# Mutations in a minibinder against the protease Prp

The target was the ribosomal processing cysteine protease Prp from Bacillota.

Target sequence: MITVSIQRRVRTGITGFSVAGHAGTAPKGRDIVCAGVSALTQAAVLGLEEHLGLVPQVTVREGFLSCRLGEPGKKADAAQAILEAMALGLEAMAEEYPDRIRVEEVLE

Starting binder (75 residues): SSSSSSSSEDRRIERLFEALYEAAEAWAENGGDDAAIFEKILEALLRIAKAFKDNPVGQELIRFIEWLMEEARES

Computed backbone of the complex, before any changes:
Amino acid sequence: MITVSIQRRVRTGITGFSVAGHAGTAPKGRDIVCAGVSALTQAAVLGLEEHLGLVPQVTVREGFLSCRLGEPGKKADAAQAILEAMALGLEAMAEEYPDRIRVEEVLE
Amino acid sequence: SSSSSSSSEDRRIERLFEALYEAAEAWAENGGDDAAIFEKILEALLRIAKAFKDNPVGQELIRFIEWLMEEARES
């Protein structure tokens, strides 16, 4: 079971996200949900860091990833485009596989 | 602005390439059963990858994603 937490603020949009349970019991190469979550979250962090030059707070441990975006400044719209694209993919997976992945929204 | 590869950005895009390759292997080993969700994952990835369309390694990633979307649709 993968739990995705997406932190949102009304005027800002997505301010961060976390993923827990990524080290499921499914064999490597058999869990498209785990692999998809890994690809989507890595893409989002890549976009924020390399494309936008932002420095989010990223914590990586076994079965856990957390990303908190500070003040994006002039990059706010671009950061939201990246994070919302990530969220769309995660939410689509949660709709199709509610027993494997859950996306929770946290308002701040 | 540099259209030639930045080694740091290129390495990070290549790691995403590896993660996507693992997702494609997961899909193939699952017999292609989850084509609809795989396609949705790929559509989301494509939107993010287009941020790197001016990087040659990013262009390769975009082409790979588009190729996978075609494979998923034809399955």

All structures and outcomes below are model predictions, unverified by experiment.

## 1. R12K, E22R, K40L, F52M

In the binder's first helix, R12 packed against target L46 and formed salt bridges with E49 and E50, while E22 grazed target A35. In the second helix, K40 touched target A92, and F52 lay against target L46, G47, E50 and H51. Relative to the starting baseline, predicted binding deteriorated. No reliable pose emerged, and the loss could not be assigned to one mutation.

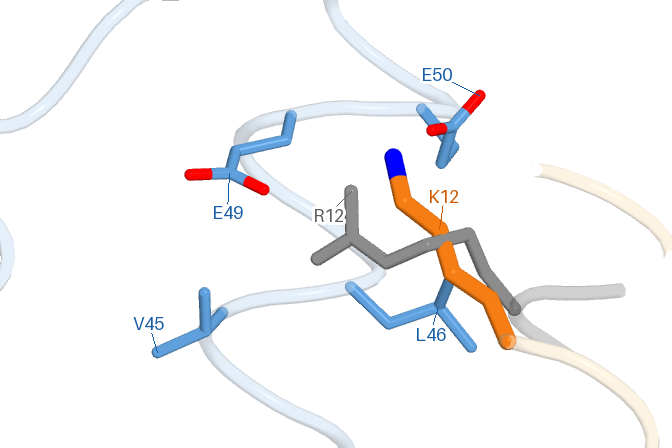
R12K overlaid on the earlier pose near target L46, E49 and E50, with the old side chain gray, the new one orange and target residues blue. These views use one predicted model apiece and draw its polar contacts as dashes; the text counts only contacts that most of the models share.

## 2. A23E, E25R

Both sites lay in the first helix, where A23 packed against target A35 and E25 made no consistent contact. The pair was predicted to be strongly unfavorable. The pose was uncertain, but a glutamate may have been too large and charged for the spot beside target A35.

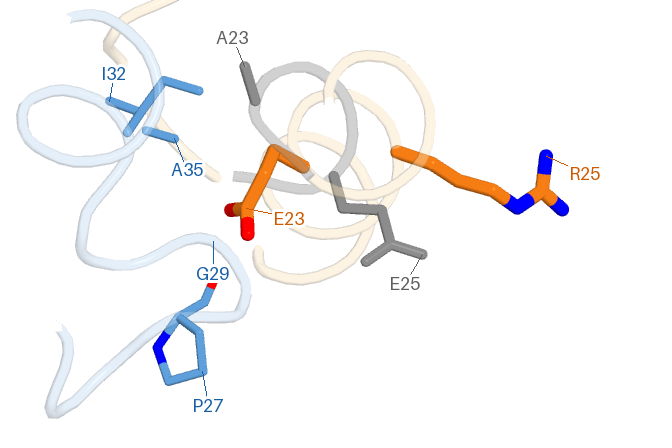
A23E and E25R near target G29, I32 and A35.

## 3. E29Q

Binder E29, in the first helix, brushed target loop residues G29 and R30. The model placed the variant about level with the baseline, which was kept. Q29 only grazed target R30, suggesting that charge mattered little here.

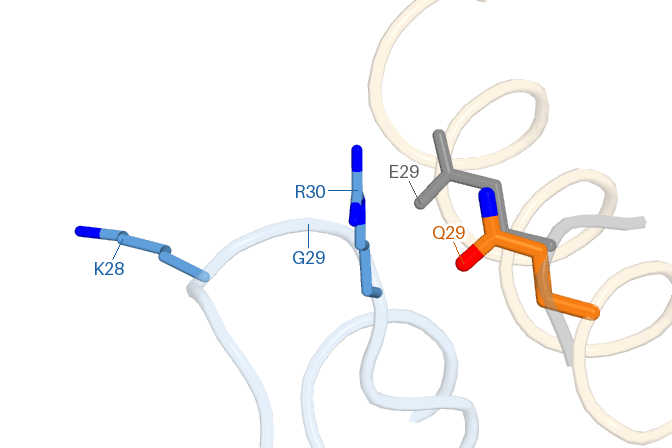
E29Q beside target K28, G29 and R30.

## 4. L45F

Binder L45, in the second helix, packed against target A39 and L40. Under L45F, predicted binding was far worse. No dependable pose resulted; the rigid ring probably did not fit where leucine met the target helix.

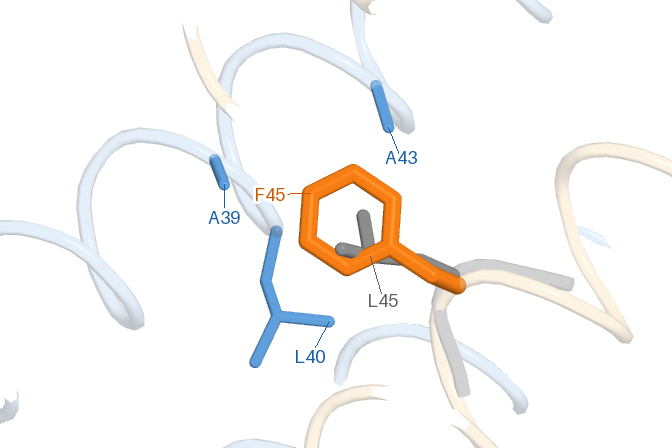
L45F facing target A39, L40 and A43.

## 5. R12M, R15L

Binder R12 paired with target E49 and E50, while R15, a turn further along, skimmed target Q42. In models of the complex, the variant bound far less favorably than the baseline. Its placement was unresolved, but removing two positive charges near an acidic patch was a plausible cause.

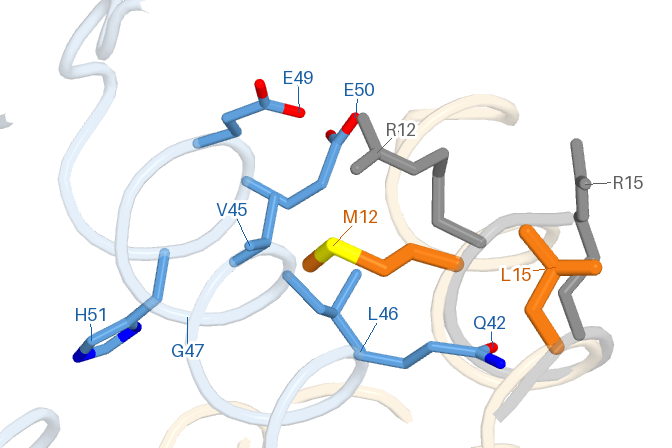
R12M and R15L overlaid on the earlier pose near target Q42, E49 and E50.

## 6. I41L, I48R

In the second helix, I41 contacted target G36, L40 and M93, and I48 contacted target A43 and A85. The mutations produced much weaker predicted binding. There was no reliable pose. Burying arginine among nonpolar residues was the likelier penalty, though I41L may have contributed.

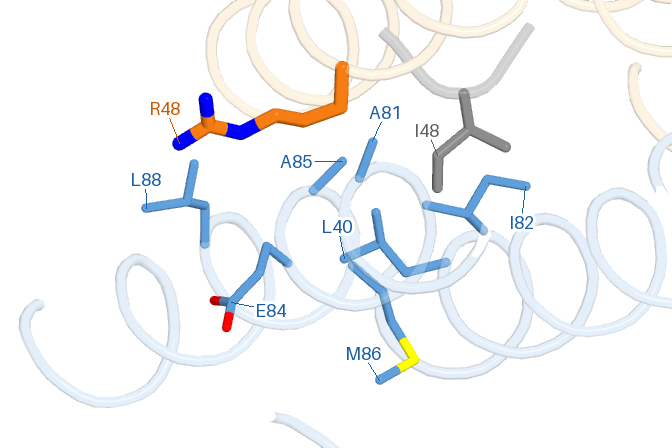
I48R overlaid on the earlier pose near target I82, A85 and M86.

## 7. F38M, I41M

Binder F38 rested on target I32, and I41 on target G36, L40 and M93. Predicted binding deteriorated relative to the baseline. The pose was uncertain; flexible methionines may have filled this hydrophobic surface less well.

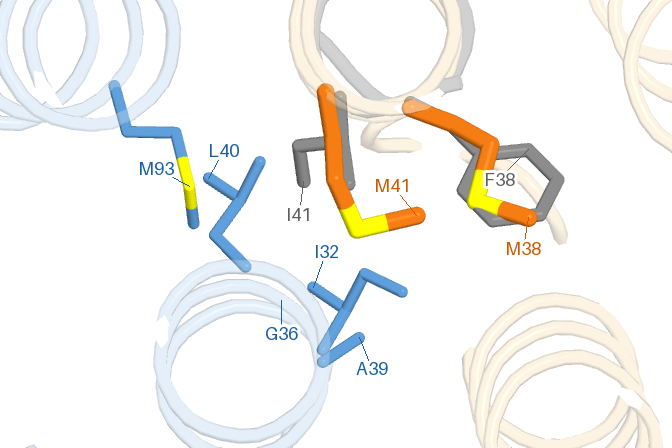
F38M and I41M near target I32, G36, L40 and M93.

## 8. A19L, E29I, R47K, F52Q

In the first helix, A19 packed against target A39 and E29 grazed target G29 and R30. In the second, R47 touched target A85 and F52 covered target L46, G47, E50 and H51. The combination was computed to be strongly unfavorable. No clear pose was found, but crowding at binder position 19 and lost nonpolar surface at 52 were possible causes.

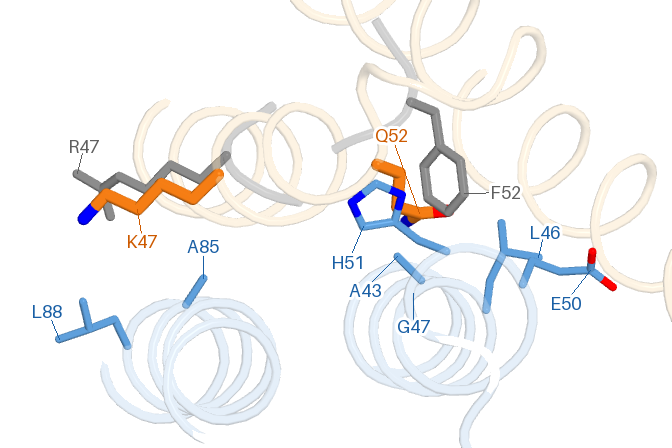
F52Q and R47K near target L46, H51 and A85.

## 9. A44T, F52L

Binder A44, in the second helix, lightly touched target L40, A85 and G89, while F52 reached target L46, G47, E50 and H51. The prediction placed this design below the baseline. Without a trustworthy pose, contacts could not explain the decline.

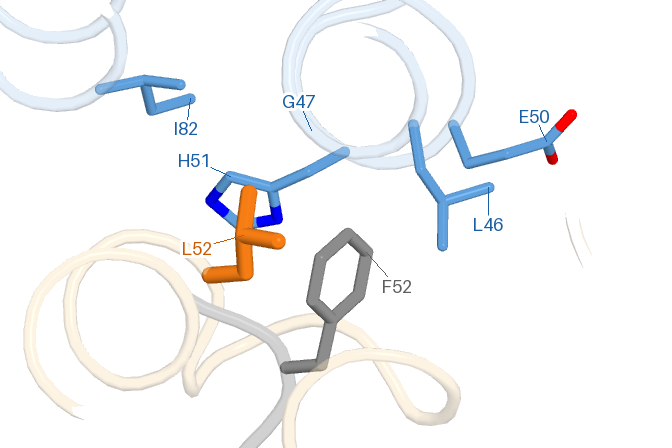
F52L near target L46, G47, E50 and H51.

## 10. L45R

Binder L45 sat against the nonpolar target residues A39 and L40. With arginine there, predicted binding was far worse. The pose was again unresolved. Together with L45F, this suggested a snug site that tolerated neither extra bulk nor charge.

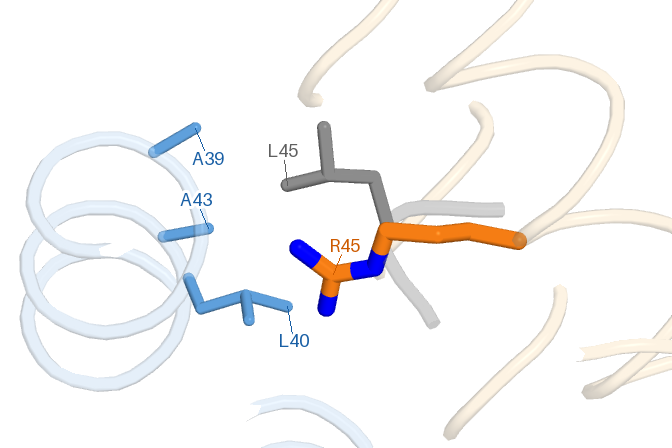
L45R facing target A39, L40 and A43.

## 11. S8R

Binder S8, near the start of the first helix, made only glancing contact with target E50. In the modelled complex, S8R bound far more favorably and became the baseline. R8 formed a salt bridge with target E50, its long, positive side chain apparently spanning a gap that serine could not.

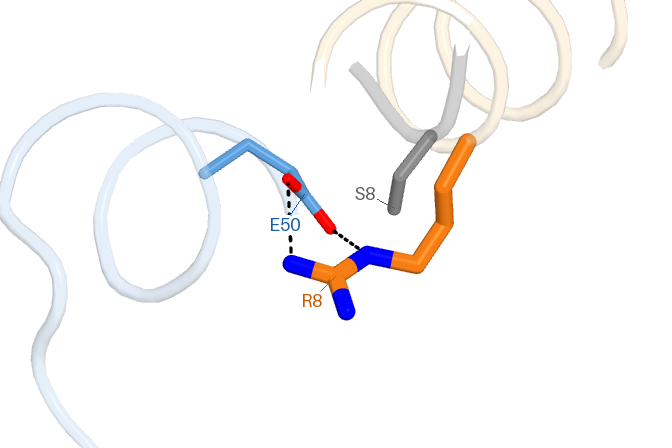
S8R beside target E50.

## 12. R8Y, R12H, A19S, A51Y

Binder R8 paired with target E50, R12 with target E49 and E50, and A19 touched target A39. In the second helix, A51 packed against target H51 and hydrogen-bonded to it through the backbone. The set produced weaker predicted binding. S19 gained a hydrogen bond to target Q42 and Y51 reached target I82, but Y8 and H12 merely packed against target E50 and L46, respectively. The lost salt bridges probably outweighed the additions.

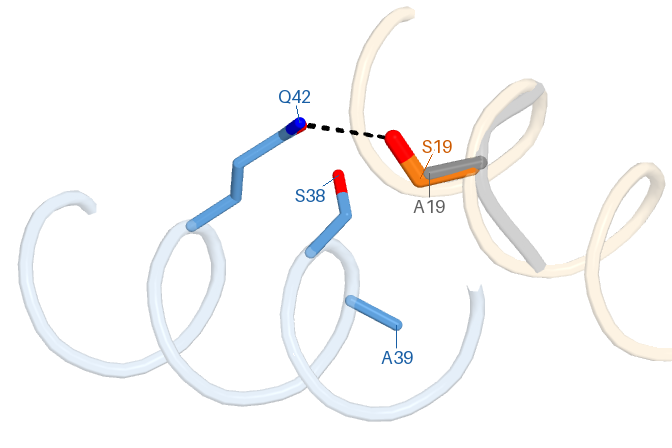
A19S near target S38, A39 and Q42.

## 13. K40I, A44T, A51L, F52I

Along the second helix, K40 touched target A92, A44 grazed target L40, A85 and G89, A51 met target H51, and F52 covered target L46, G47, E50 and H51. Predicted binding improved greatly, and all four mutations entered the baseline.

I40 contacted target G89, A92 and E96, and T44 packed against target L40 and G89. L51 kept the backbone hydrogen bond and reached target A81 and I82, while I52 touched only target H51. Binder R8 and R12 lost their salt bridges to target E50, but R12 gained a hydrogen bond to target Q42 and contact with V45. Broader nonpolar packing likely compensated. No mutation was isolated, and A44T had also appeared in the weaker design 9.

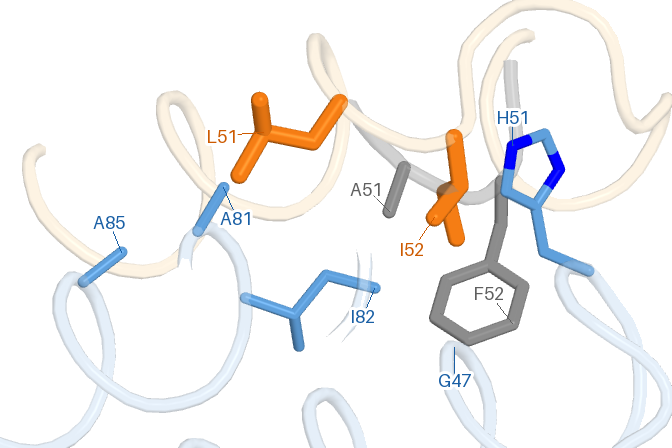
F52I and A51L near target H51, A81 and I82, with the old binder overlaid on the new pose.

## 14. E9R, A23G

In the first helix, E9 lay against the like-charged target E50, and A23 now only brushed target I32 and A35. The pair was predicted to be unfavorable. R9 formed a salt bridge with target E50 and G23 remained in light contact, but hydrogen bonds from binder R12 to target Q42 and from the binder D33 backbone to target Y97 disappeared. These losses, or glycine loosening the helix, may have outweighed the new bridge.

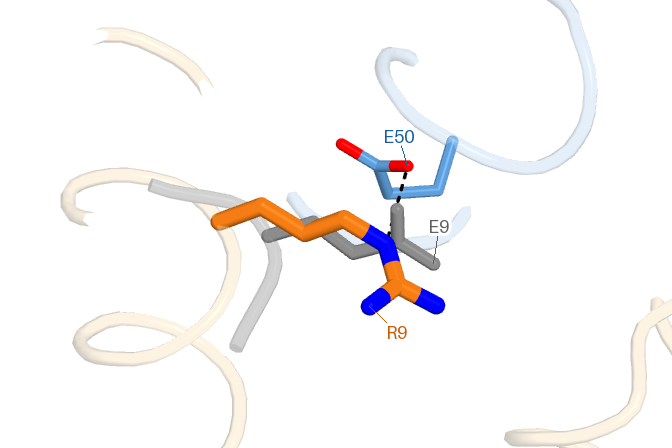
E9R beside target E50.

## 15. E25R, N55I

Binder E25 had no lasting target contact, and N55, in the loop after the second helix, skimmed target E50 and H51. The model placed the variant above the baseline, and both mutations were carried forward. I55 packed against target E50 and H51, the likelier source of the gain, since R25 sat near the like-charged target R30.

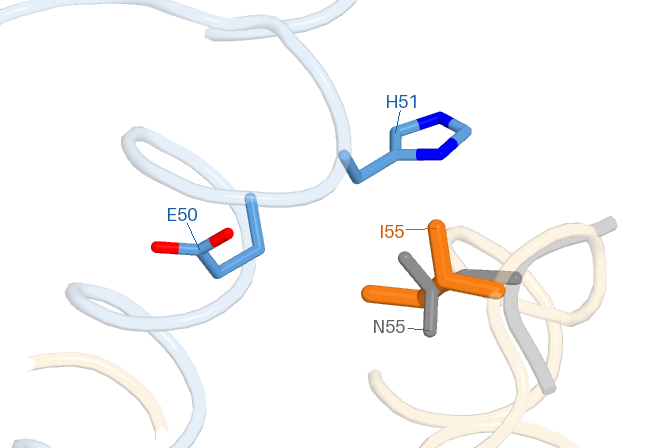
N55I against target E50 and H51.

## 16. R25W, A26Y

Late in the first helix, R25 lay near target R30, and A26 packed against target R30 and I32. Under these mutations, predicted binding was essentially unaffected, and the baseline stood. W25 made no stable contact. Y26 hydrogen-bonded to the target R30 backbone and added contact with D31, so the contacts did not explain the lack of gain.

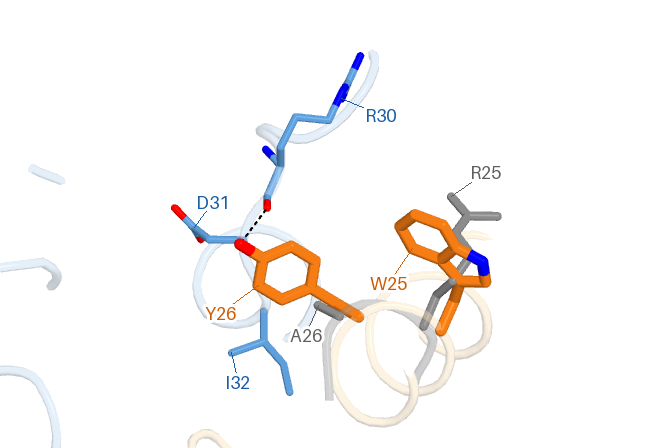
A26Y and R25W near target R30, D31 and I32.

## 17. R15Y, L16H, I40Y, D54S

Binder R15 rested on target Q42, L16 on target A39 and A43, I40 on target A92, and loop residue D54 on target H51. The modelled variant bound far less favorably than the baseline. No credible pose emerged. A polar histidine facing two alanines may have been costly, though the other mutations could not be excluded.

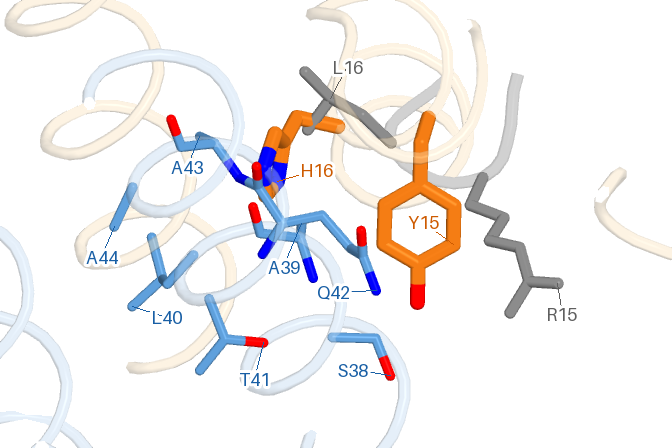
L16H and R15Y overlaid on the earlier pose near target A39, Q42 and A43.

## 18. A19R

Binder A19 packed against target S38 and A39. Arginine there produced much weaker predicted binding. The pose was unresolved, but the helices probably approached too closely for a long side chain, consistent with the decline in the design containing A19L.

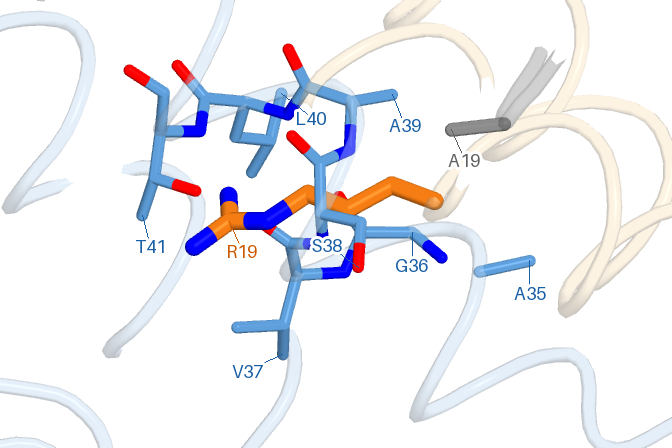
A19R overlaid on the earlier pose near target A35, S38 and A39.

## What the predictions favor against Prp

Design 15 was the best overall, carrying S8R, E25R, K40I, A44T, A51L, F52I and N55I. It was predicted to bind far better than the starting binder, with a confidently modelled interface.

Final binder: SSSSSSSREDRRIERLFEALYEAARAWAENGGDDAAIFEIILETLLRIAKLIKDIPVGQELIRFIEWLMEEARES

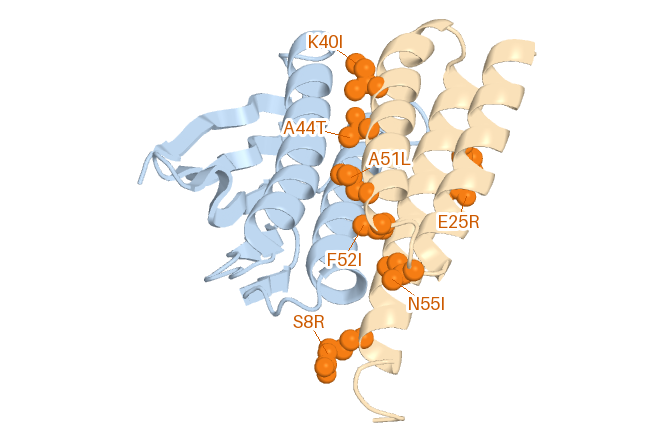
The final complex, with the target pale blue, the binder pale orange and side chains that differ from the start as orange spheres.

The predictions favored a nonpolar core of binder L16, I37, F38, I41, L45 and I48 over target I32, G36, A39, L40, A43, M86 and M93. Position 45 suited leucine, and position 19 a small alanine. Binder I40, T44, L51 and I52, favored as a group, lined the core, with I55 extending the packing to target E50 and H51.

Near target E49 and E50, the predictions favored arginine at binder positions 8 and 12, although only the bridge from R12 to target E49 remained in the final model. Hydrogen bonds from binder D33 and D34 to target Y97, and from the L51 backbone to target H51, flanked the core.

The predictions argued against bulk or charge at binder positions 19 and 45 and, less directly, against polar residues in the core or replacing A23. Mutations near the target's R30 loop offered little on their own.